Client: The target is an ATP-dependent DNA ligase from Paenibacillus, possibly just one domain of it.

Target sequence: MKIKNFKTIDAIILGYRTEPQFGLVLGLHFKTVRYKPVGIVEFGFRVDDKRAFLEIAKQIQTRIDKKTYWIEPMLCCQIQYLERTDQHQLRTTIFKGFLFDKDPENCYWTY

Starting nanobody, numbered sequentially like the target: QVQLVESGGGLVQPGRSLRLSCAASGYTLSKGYSAWYRQAPGKQRELVASILRGGLTVYADSVKGRFTISRDNGKNTVYLQMNSLKPEDTAVYYCNVGYRKYWGQGTQVTVSS

The two are predicted to dock like this:
């Protein structure tokens, strides 16, 4: 039986979705790849967080692709997650808060 | 430790201007989030304007074109220039830094004849 050990990481917000539910597309820097998508967080938001984010995001949208609204990658957030996959994706993600003070250049895949 | 000193509120007639200031210590405004919120009696606190790291500004629809948020990095101070004030702008205005993390004590703005 696997013991659940939630971990925390600071990620870049690359974009968002509103359907079927609100979610943030998360990015991280790797040694050879920058701004790589590493998953989506859909849980842990407060109503005020969604509203505040959307007011900012609409002013920095770069494109819309299918259901994803891509934005300038200048915003960060703190994420809890259960595990990482071999495909470098974060699973069982929980939003813990915005890190508007965090420099996106410092959001690296660590571990 | 973070300290925020707000100033510039007062009583003014409709159509006049005020400039609010929030001087910060213990938090570098140029590397973070600064904002002004306001709260009228019986209402929820609402965002008025914000300025992000990197300088992007965001405004509530009710104040666009009348209010301007700015930041002086040398003085570590964020400003709210409020022009063409209306009675509806009457509220306590709060400085916020660190995205809802640190708050000033508030400064009263009253717009009345």
């Amino acid at each position: 039986m696997k013991i659940k050990n939630f971990k925390t990481i600071d990620a870049i917000i690359l974009g968002y979705r509103t359907e079927p539910q609100f979610g943030l597309v998360l990015g991280l820097h790797f040694k050879t790849v920058r701004y790589k998508p590493v998953g989506i967080v859909e849980f842990g938001f407060r109503v005020d967080d969604k509203r505040a984010f959307l007011e900012i995001a609409k002013q920095i949208q770069t494109r819309i692709d299918k259901k994803t609204y891509w934005i300038e990658p200048m915003l960060c957030c703190q994420i809890q997650y259960l595990e990482r996959t071999d495909q470098h994706q974060l699973r069982t993600t929980i939003f813990k808060g915005f890190l508007f003070d965090k420099d996106p250049e410092n959001c690296y895949w660590t571990y | 430790q973070v300290q925020l000193v707000e100033s510039g509120g007062g009583l003014v007639q409709p159509g006049r201007s005020l400039r609010l200031s929030c001087a910060a210590s213990g938090y570098t405004l140029s590397k973070g989030y600064s904002a002004w919120y306001r709260q009228a009696p019986g209402k929820q606190r609402e965002l008025v304007a914000s300025i992000l790291r990197g300088g992007l500004t965001v405004y509530a629809d009710s104040v666009k074109g009348r209010f301007t948020i700015s930041r002086d990095n040398g003085k570590n101070t964020v400003y709210l220039q409020m022009n063409s004030l209306k009675p509806e702008d009457t509220a306590v205005y709060y400085c916020n830094v660190g995205y809802r993390k640190y708050w000033g004590q508030g400064t009263q703005v009253t717009v009345s004849s």

Consultant: Every structure and outcome here is computed, and none rests on a measurement.

Client: The first step makes two replacements in the binder, V58A in CDR2 and G98R in CDR3. Is the variant better, worse or tied?

Consultant: Better, by prediction. V58 lay against the target's E55, I56 and Q59, while A58 keeps only E55. R98 forms a salt bridge with target D101, which glycine merely grazed. Binder L47, L56 and T57 gain contacts, though Y27 and Y33 lose theirs with D101. Neither replacement can be credited alone, and both enter the parent, the best design so far.

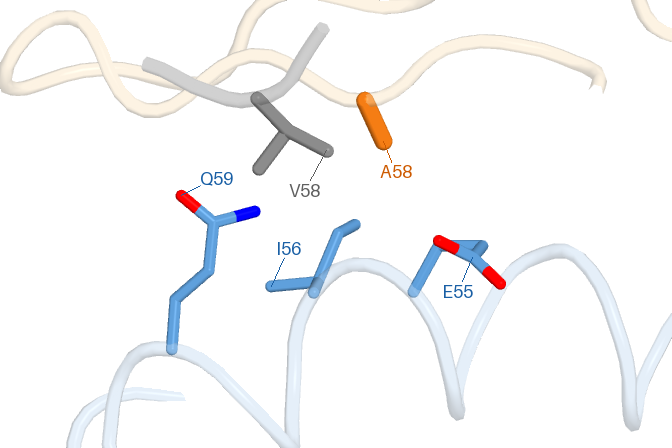
V58A is shown with the old side chain in gray, the new one in orange, and target E55, I56 and Q59 in blue. Only one of the repeated predictions is pictured each time, with dashes for its possible hydrogen bonds; a bond that most other predictions lack is treated as absent in the text.

Client: Rate Y59P, in CDR2, as positive, negative or null for affinity.

Consultant: Null, the prediction suggests. Tyrosine and proline both just brush target E55. The binder loses salt bridges from K64 and R98 but gains hydrogen bonds to target D101, which may compensate. The parent stays.

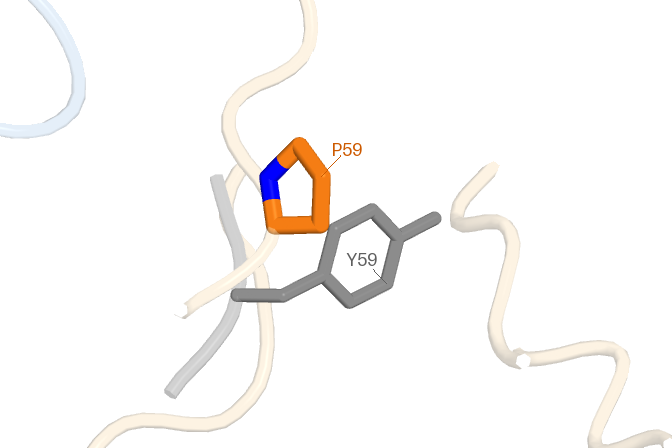
Y59P is shown, with no target residue near enough to draw.

Client: How would you characterise the effect of Y33T, in CDR1?

Consultant: Very unfavourable: predicted binding suffers badly. Y33 rests against target F100, and with threonine no reliable complex emerges. A short side chain probably cannot replace that meeting of aromatic rings.

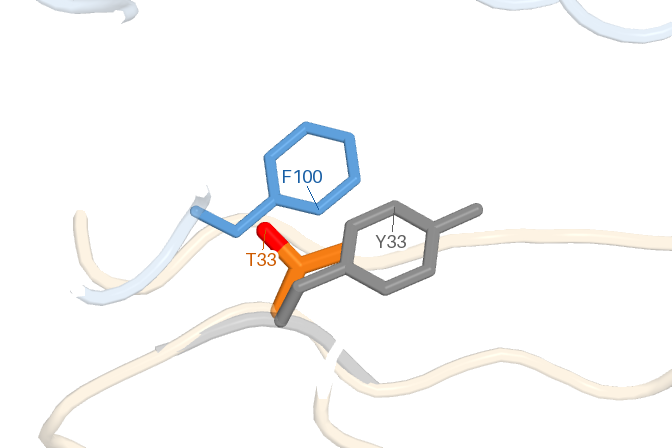
Y33T is shown beside target F100.

Client: Do L52P and T57A together, both in CDR2, damage binding?

Consultant: They do; modelled binding suffers severely. The parent's L52 contacts target I56, and the T57 backbone hydrogen-bonds to target Q59. The variant has no trustworthy placement. Proline may distort the loop, but the two effects cannot be separated.

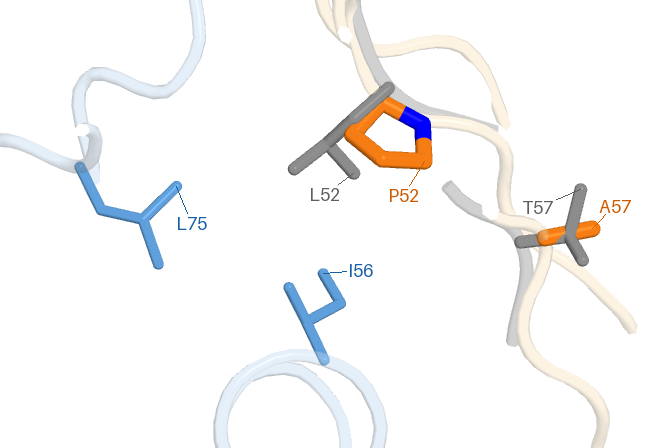
The L52P, T57A variant is laid onto the parent's pose, near target I56 and L75.

Client: Does S50N, in CDR2, make the binder less effective?

Consultant: No, it is predicted to be more effective. Serine hardly reached target I56, whereas the longer asparagine hydrogen-bonds to the backbone of target A52. Binder L47, in the framework, gains a backbone hydrogen bond to target D48 and settles against D48 and R51. Binder D61 also escapes the like charge of target E55. These gains apparently outweigh lost salt bridges from binder R98 and R100, and N50 joins the parent.

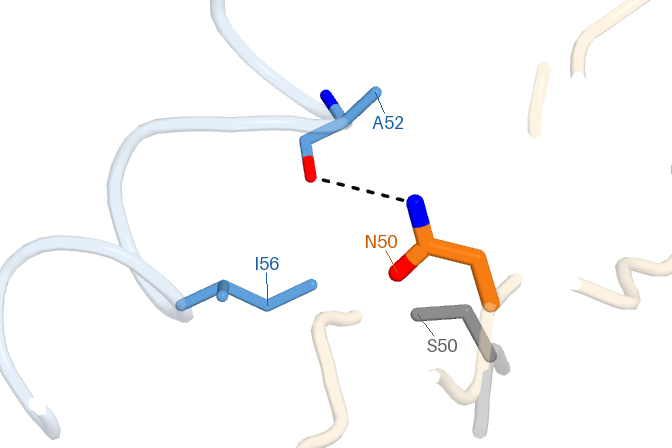
S50N is shown with target A52 and I56.

Client: Would a Y33N variant outcompete this parent?

Consultant: No, it would be expected to lose heavily. The CDR1 ring against target F100 is gone, and the binder finds no convincing position. Like threonine, asparagine is small and polar, presumably a poor partner for phenylalanine.

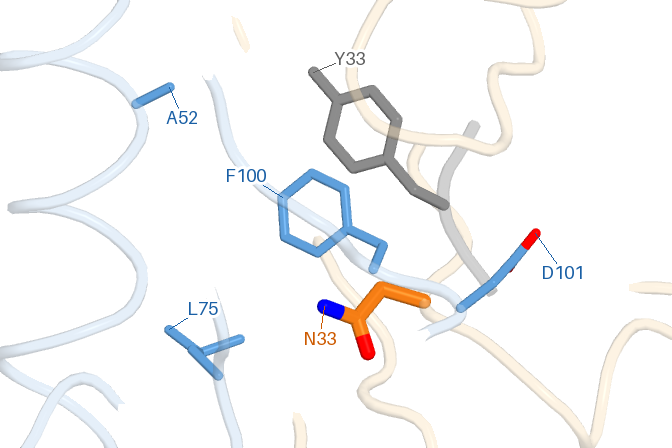
Y33N is shown among target A52, L75, F100 and D101.

Client: Tag G32Y in CDR1, combined with L56R in CDR2, as better, worse or a tie.

Consultant: Far worse, as computed. Y32 leans on target D101, which glycine scarcely met. Binder L56 covered the target's I56, Q59 and I60; R56 keeps I60, reaches M74 and forms a salt bridge with E72. However, the binder shifts, and its L47 loses target D48 and R51. The new contacts seem to cost a better fit, though either replacement could be responsible.

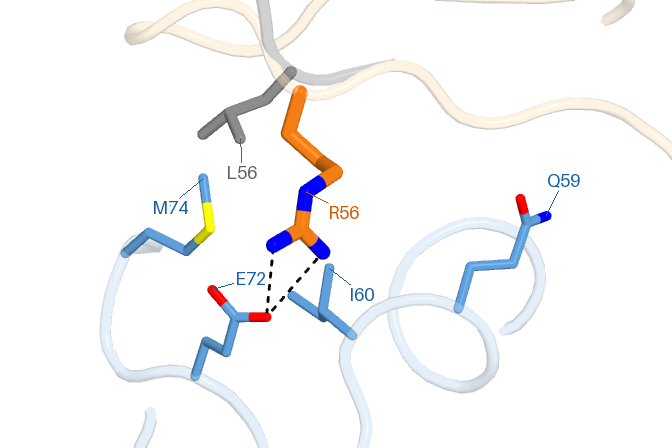
L56R is shown with the old binder laid onto the new pose, near target Q59, I60, E72 and M74.

Client: Is Y27D, in CDR1, positive, negative or null for affinity?

Consultant: Strongly negative, going by the prediction. In this parent Y27 hydrogen-bonds to target D101, while aspartate makes no lasting contact. It is probably too short, and its charge would repel D101. Binder R53 gains a salt bridge with target D103, but L47 again leaves target D48 and R51.

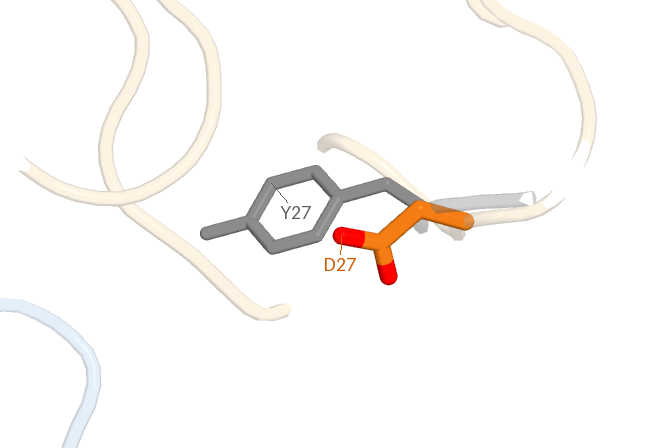
Y27D is shown with the old binder laid onto the new pose and no target residue close enough to draw.

Client: Characterise the effect of A58E on binding.

Consultant: Highly unfavourable in the modelling. This CDR2 alanine now sits against E55 and I56 on a target helix, and glutamate leaves no dependable pose. It likely crowds that spot while bringing a negative charge up to E55.

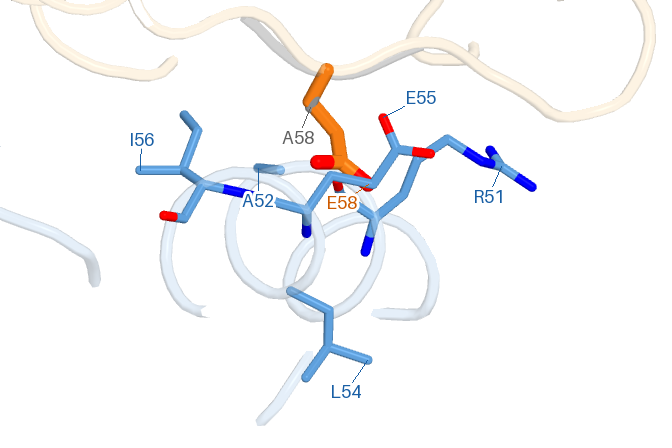
The A58E variant is laid onto the parent's pose, beside target R51, A52, L54, E55 and I56.

Client: Assess whether Y27H in CDR1, with Y99H in CDR3, damages binding.

Consultant: It does; predicted binding falls steeply. H27 loses the hydrogen bond to target D101. Y99 hydrogen-bonded to target D49 and nestled against A52, F98 and F100; H99 keeps only F100, adding a backbone hydrogen bond to D101. Binder L47 loses contacts too. Histidine may lack the reach at either site, but the blame cannot be divided.

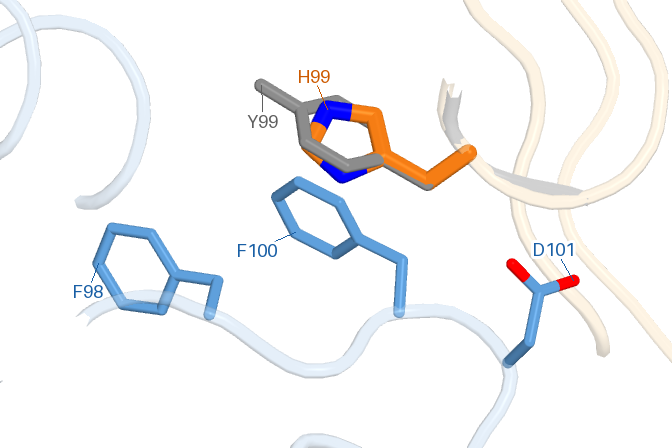
Y99H is shown with the old binder laid onto the new pose, near target F98, F100 and D101.

Client: Does A58G render the binder less effective?

Consultant: No; it is predicted to be about equally effective. Glycine only skims target E55 and I56, where alanine rested, and binder L47 and A60 each lose some packing. The methyl group seems to add little. The parent keeps alanine.

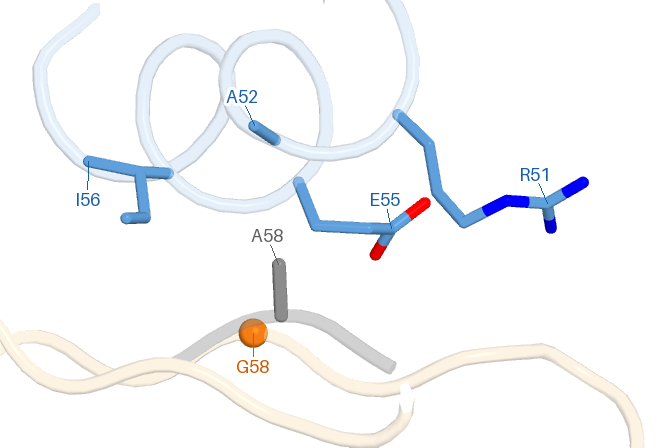
A58G is shown with target R51, A52, E55 and I56.

Client: Would L56K beat the parent for the target?

Consultant: No, the prediction has it losing by a wide margin. The CDR2 leucine lies across target I56, Q59 and I60, and with lysine the complex cannot be placed with confidence. A charged tip plausibly suits those isoleucines poorly, which would also fit the variant carrying arginine.

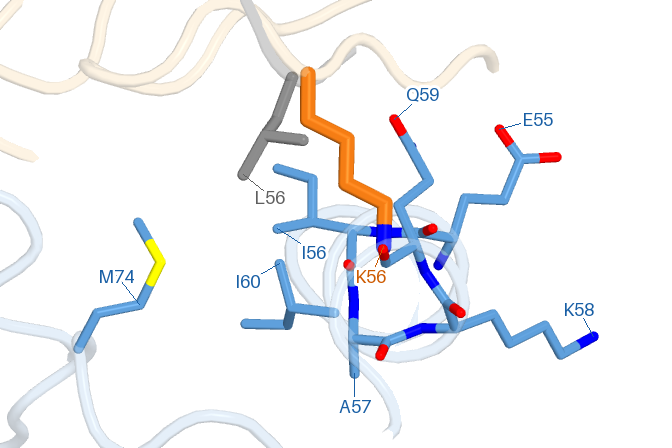
The L56K variant is laid onto the parent's pose, along target E55 to I60 and M74.

Client: Better, worse or a tie for Y99F, in CDR3?

Consultant: Much worse, according to the prediction, with no credible pose. Phenylalanine retains the ring that met target A52, F98 and F100, but lacks the hydroxyl. That points to the hydrogen bond with target D49 as important, and the histidine variant lacked it too.

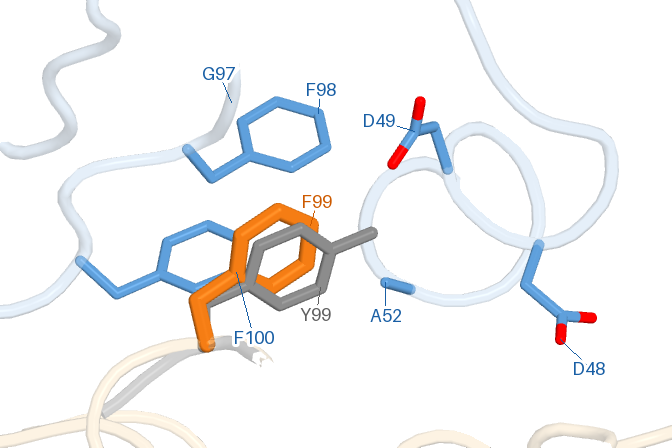
The Y99F variant is laid onto the parent's pose, among target D48, D49, A52, G97, F98 and F100.

Client: How do you rate R98K, also in CDR3, for affinity?

Consultant: Most likely null, as modelled. The arginine, having lost its salt bridge, is only on the fringe of target D101. Lysine keeps the positive charge and lies against D101 to no evident advantage, so R98 remains.

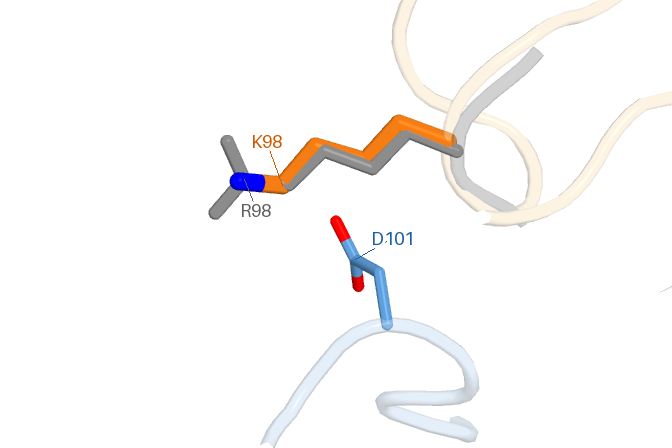
R98K is shown next to target D101.

Client: What effect does L56T have on binding?

Consultant: A very unfavourable one, by prediction. Leucine's contacts with target I56, Q59 and I60 give way to an uncertain pose. Threonine is uncharged, so charge cannot be the whole story here. The patch appears to need leucine's nonpolar bulk.

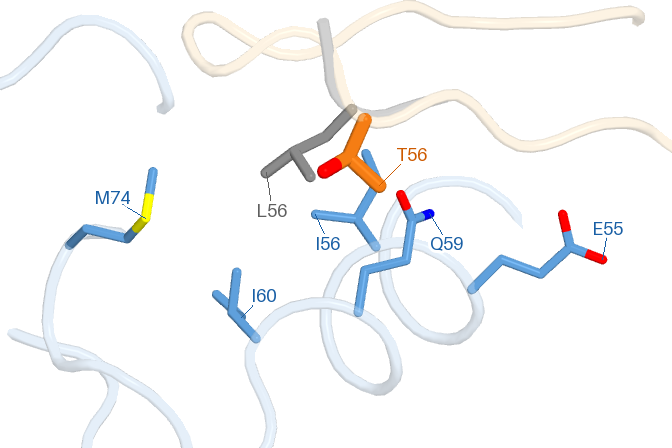
The L56T variant is laid onto the parent's pose, near target E55, I56, Q59, I60 and M74.

Client: Does L52I, in CDR2, harm binding?

Consultant: It doesn't; computed binding improves. Both side chains sit against target I56 and F100, and the only addition is that binder N50 now packs against target A52. Isoleucine's branching may seat the loop more snugly, though the contacts explain little. I52 passes into the parent.

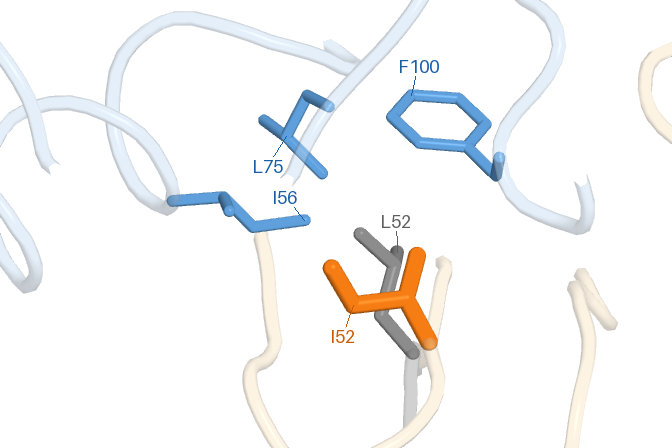
L52I is shown with target I56, L75 and F100.

Client: Is the binder less effective with A58I?

Consultant: Yes, far less, the prediction says. Isoleucine meets target E55 and I56 just as alanine did, but binder L47 loses target D48 and R51. New hydrogen bonds from CDR1 to target D101 don't compensate. The extra bulk probably props the binder off the helix, consistent with glutamate faring badly and glycine being tolerated.

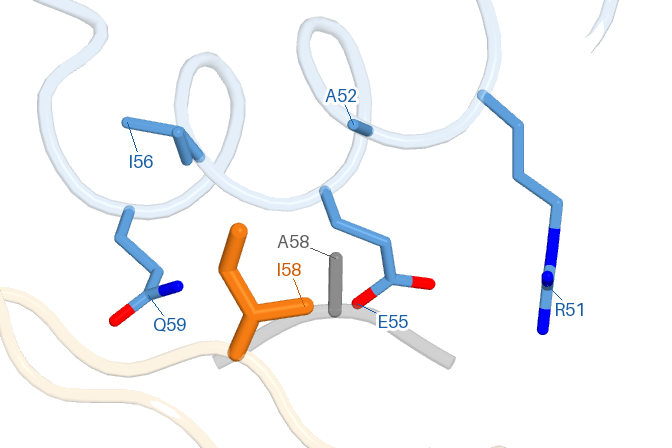
A58I is shown against target R51, A52, E55, I56 and Q59.

Client: Would Y33W outcompete the parent?

Consultant: No, it is expected to fall far behind. Tryptophan keeps tyrosine's contact with target F100 and adds A52, yet binder L47 once more loses target D48 and R51. The larger ring may force a different seating. With both smaller residues also faring badly, tyrosine looks the best-fitting size.

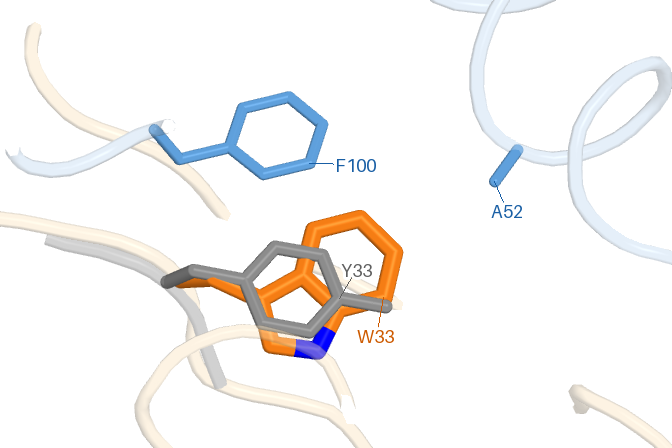
Y33W is shown with target A52 and F100.

Client: Which design is best overall?

Consultant: The one carrying S50N, L52I, V58A and G98R. It is predicted to bind far better than the start, and its interface is modelled with confidence.

Final sequence: QVQLVESGGGLVQPGRSLRLSCAASGYTLSKGYSAWYRQAPGKQRELVANIIRGGLTAYADSVKGRFTISRDNGKNTVYLQMNSLKPEDTAVYYCNVRYRKYWGQGTQVTVSS

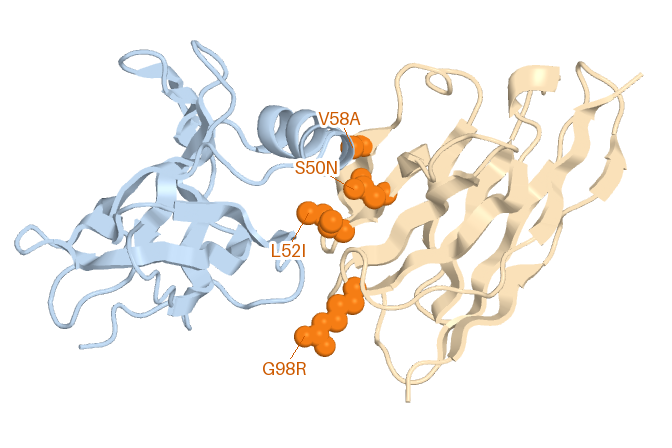
The whole final complex is shown, with the target pale blue, the binder pale orange and the side chains that differ from the start as orange spheres.

Client: So what does this target want from a binder?

Consultant: The predictions favor close coverage of the target's helical face around D48 to I60, together with the neighbouring F98 and F100. For the nonpolar surface, they favor binder Y33 against F100, isoleucine at 52 against I56 and F100, and leucine at 56 against I56 and Q59. Binder position 58 should be small, alanine or glycine.

For polar contacts, they favor binder N50 bonding to the backbone of target A52, and Y99 offering its ring to F98 and F100 and its hydroxyl to D49. Binder Y27 is worth keeping beside target D101. So is the framework contact of L47 with target D48 and R51, which several much poorer variants lose. Binder position 98 accepts arginine or lysine, and 59 tolerates proline.

The predictions argue against shrinking or enlarging binder Y33, placing charged or small polar residues at 56, adding bulk at 58, putting aspartate at 27, or removing the hydroxyl at 99. An extra salt bridge does not appear to pay when the binder loses its seat on the helix.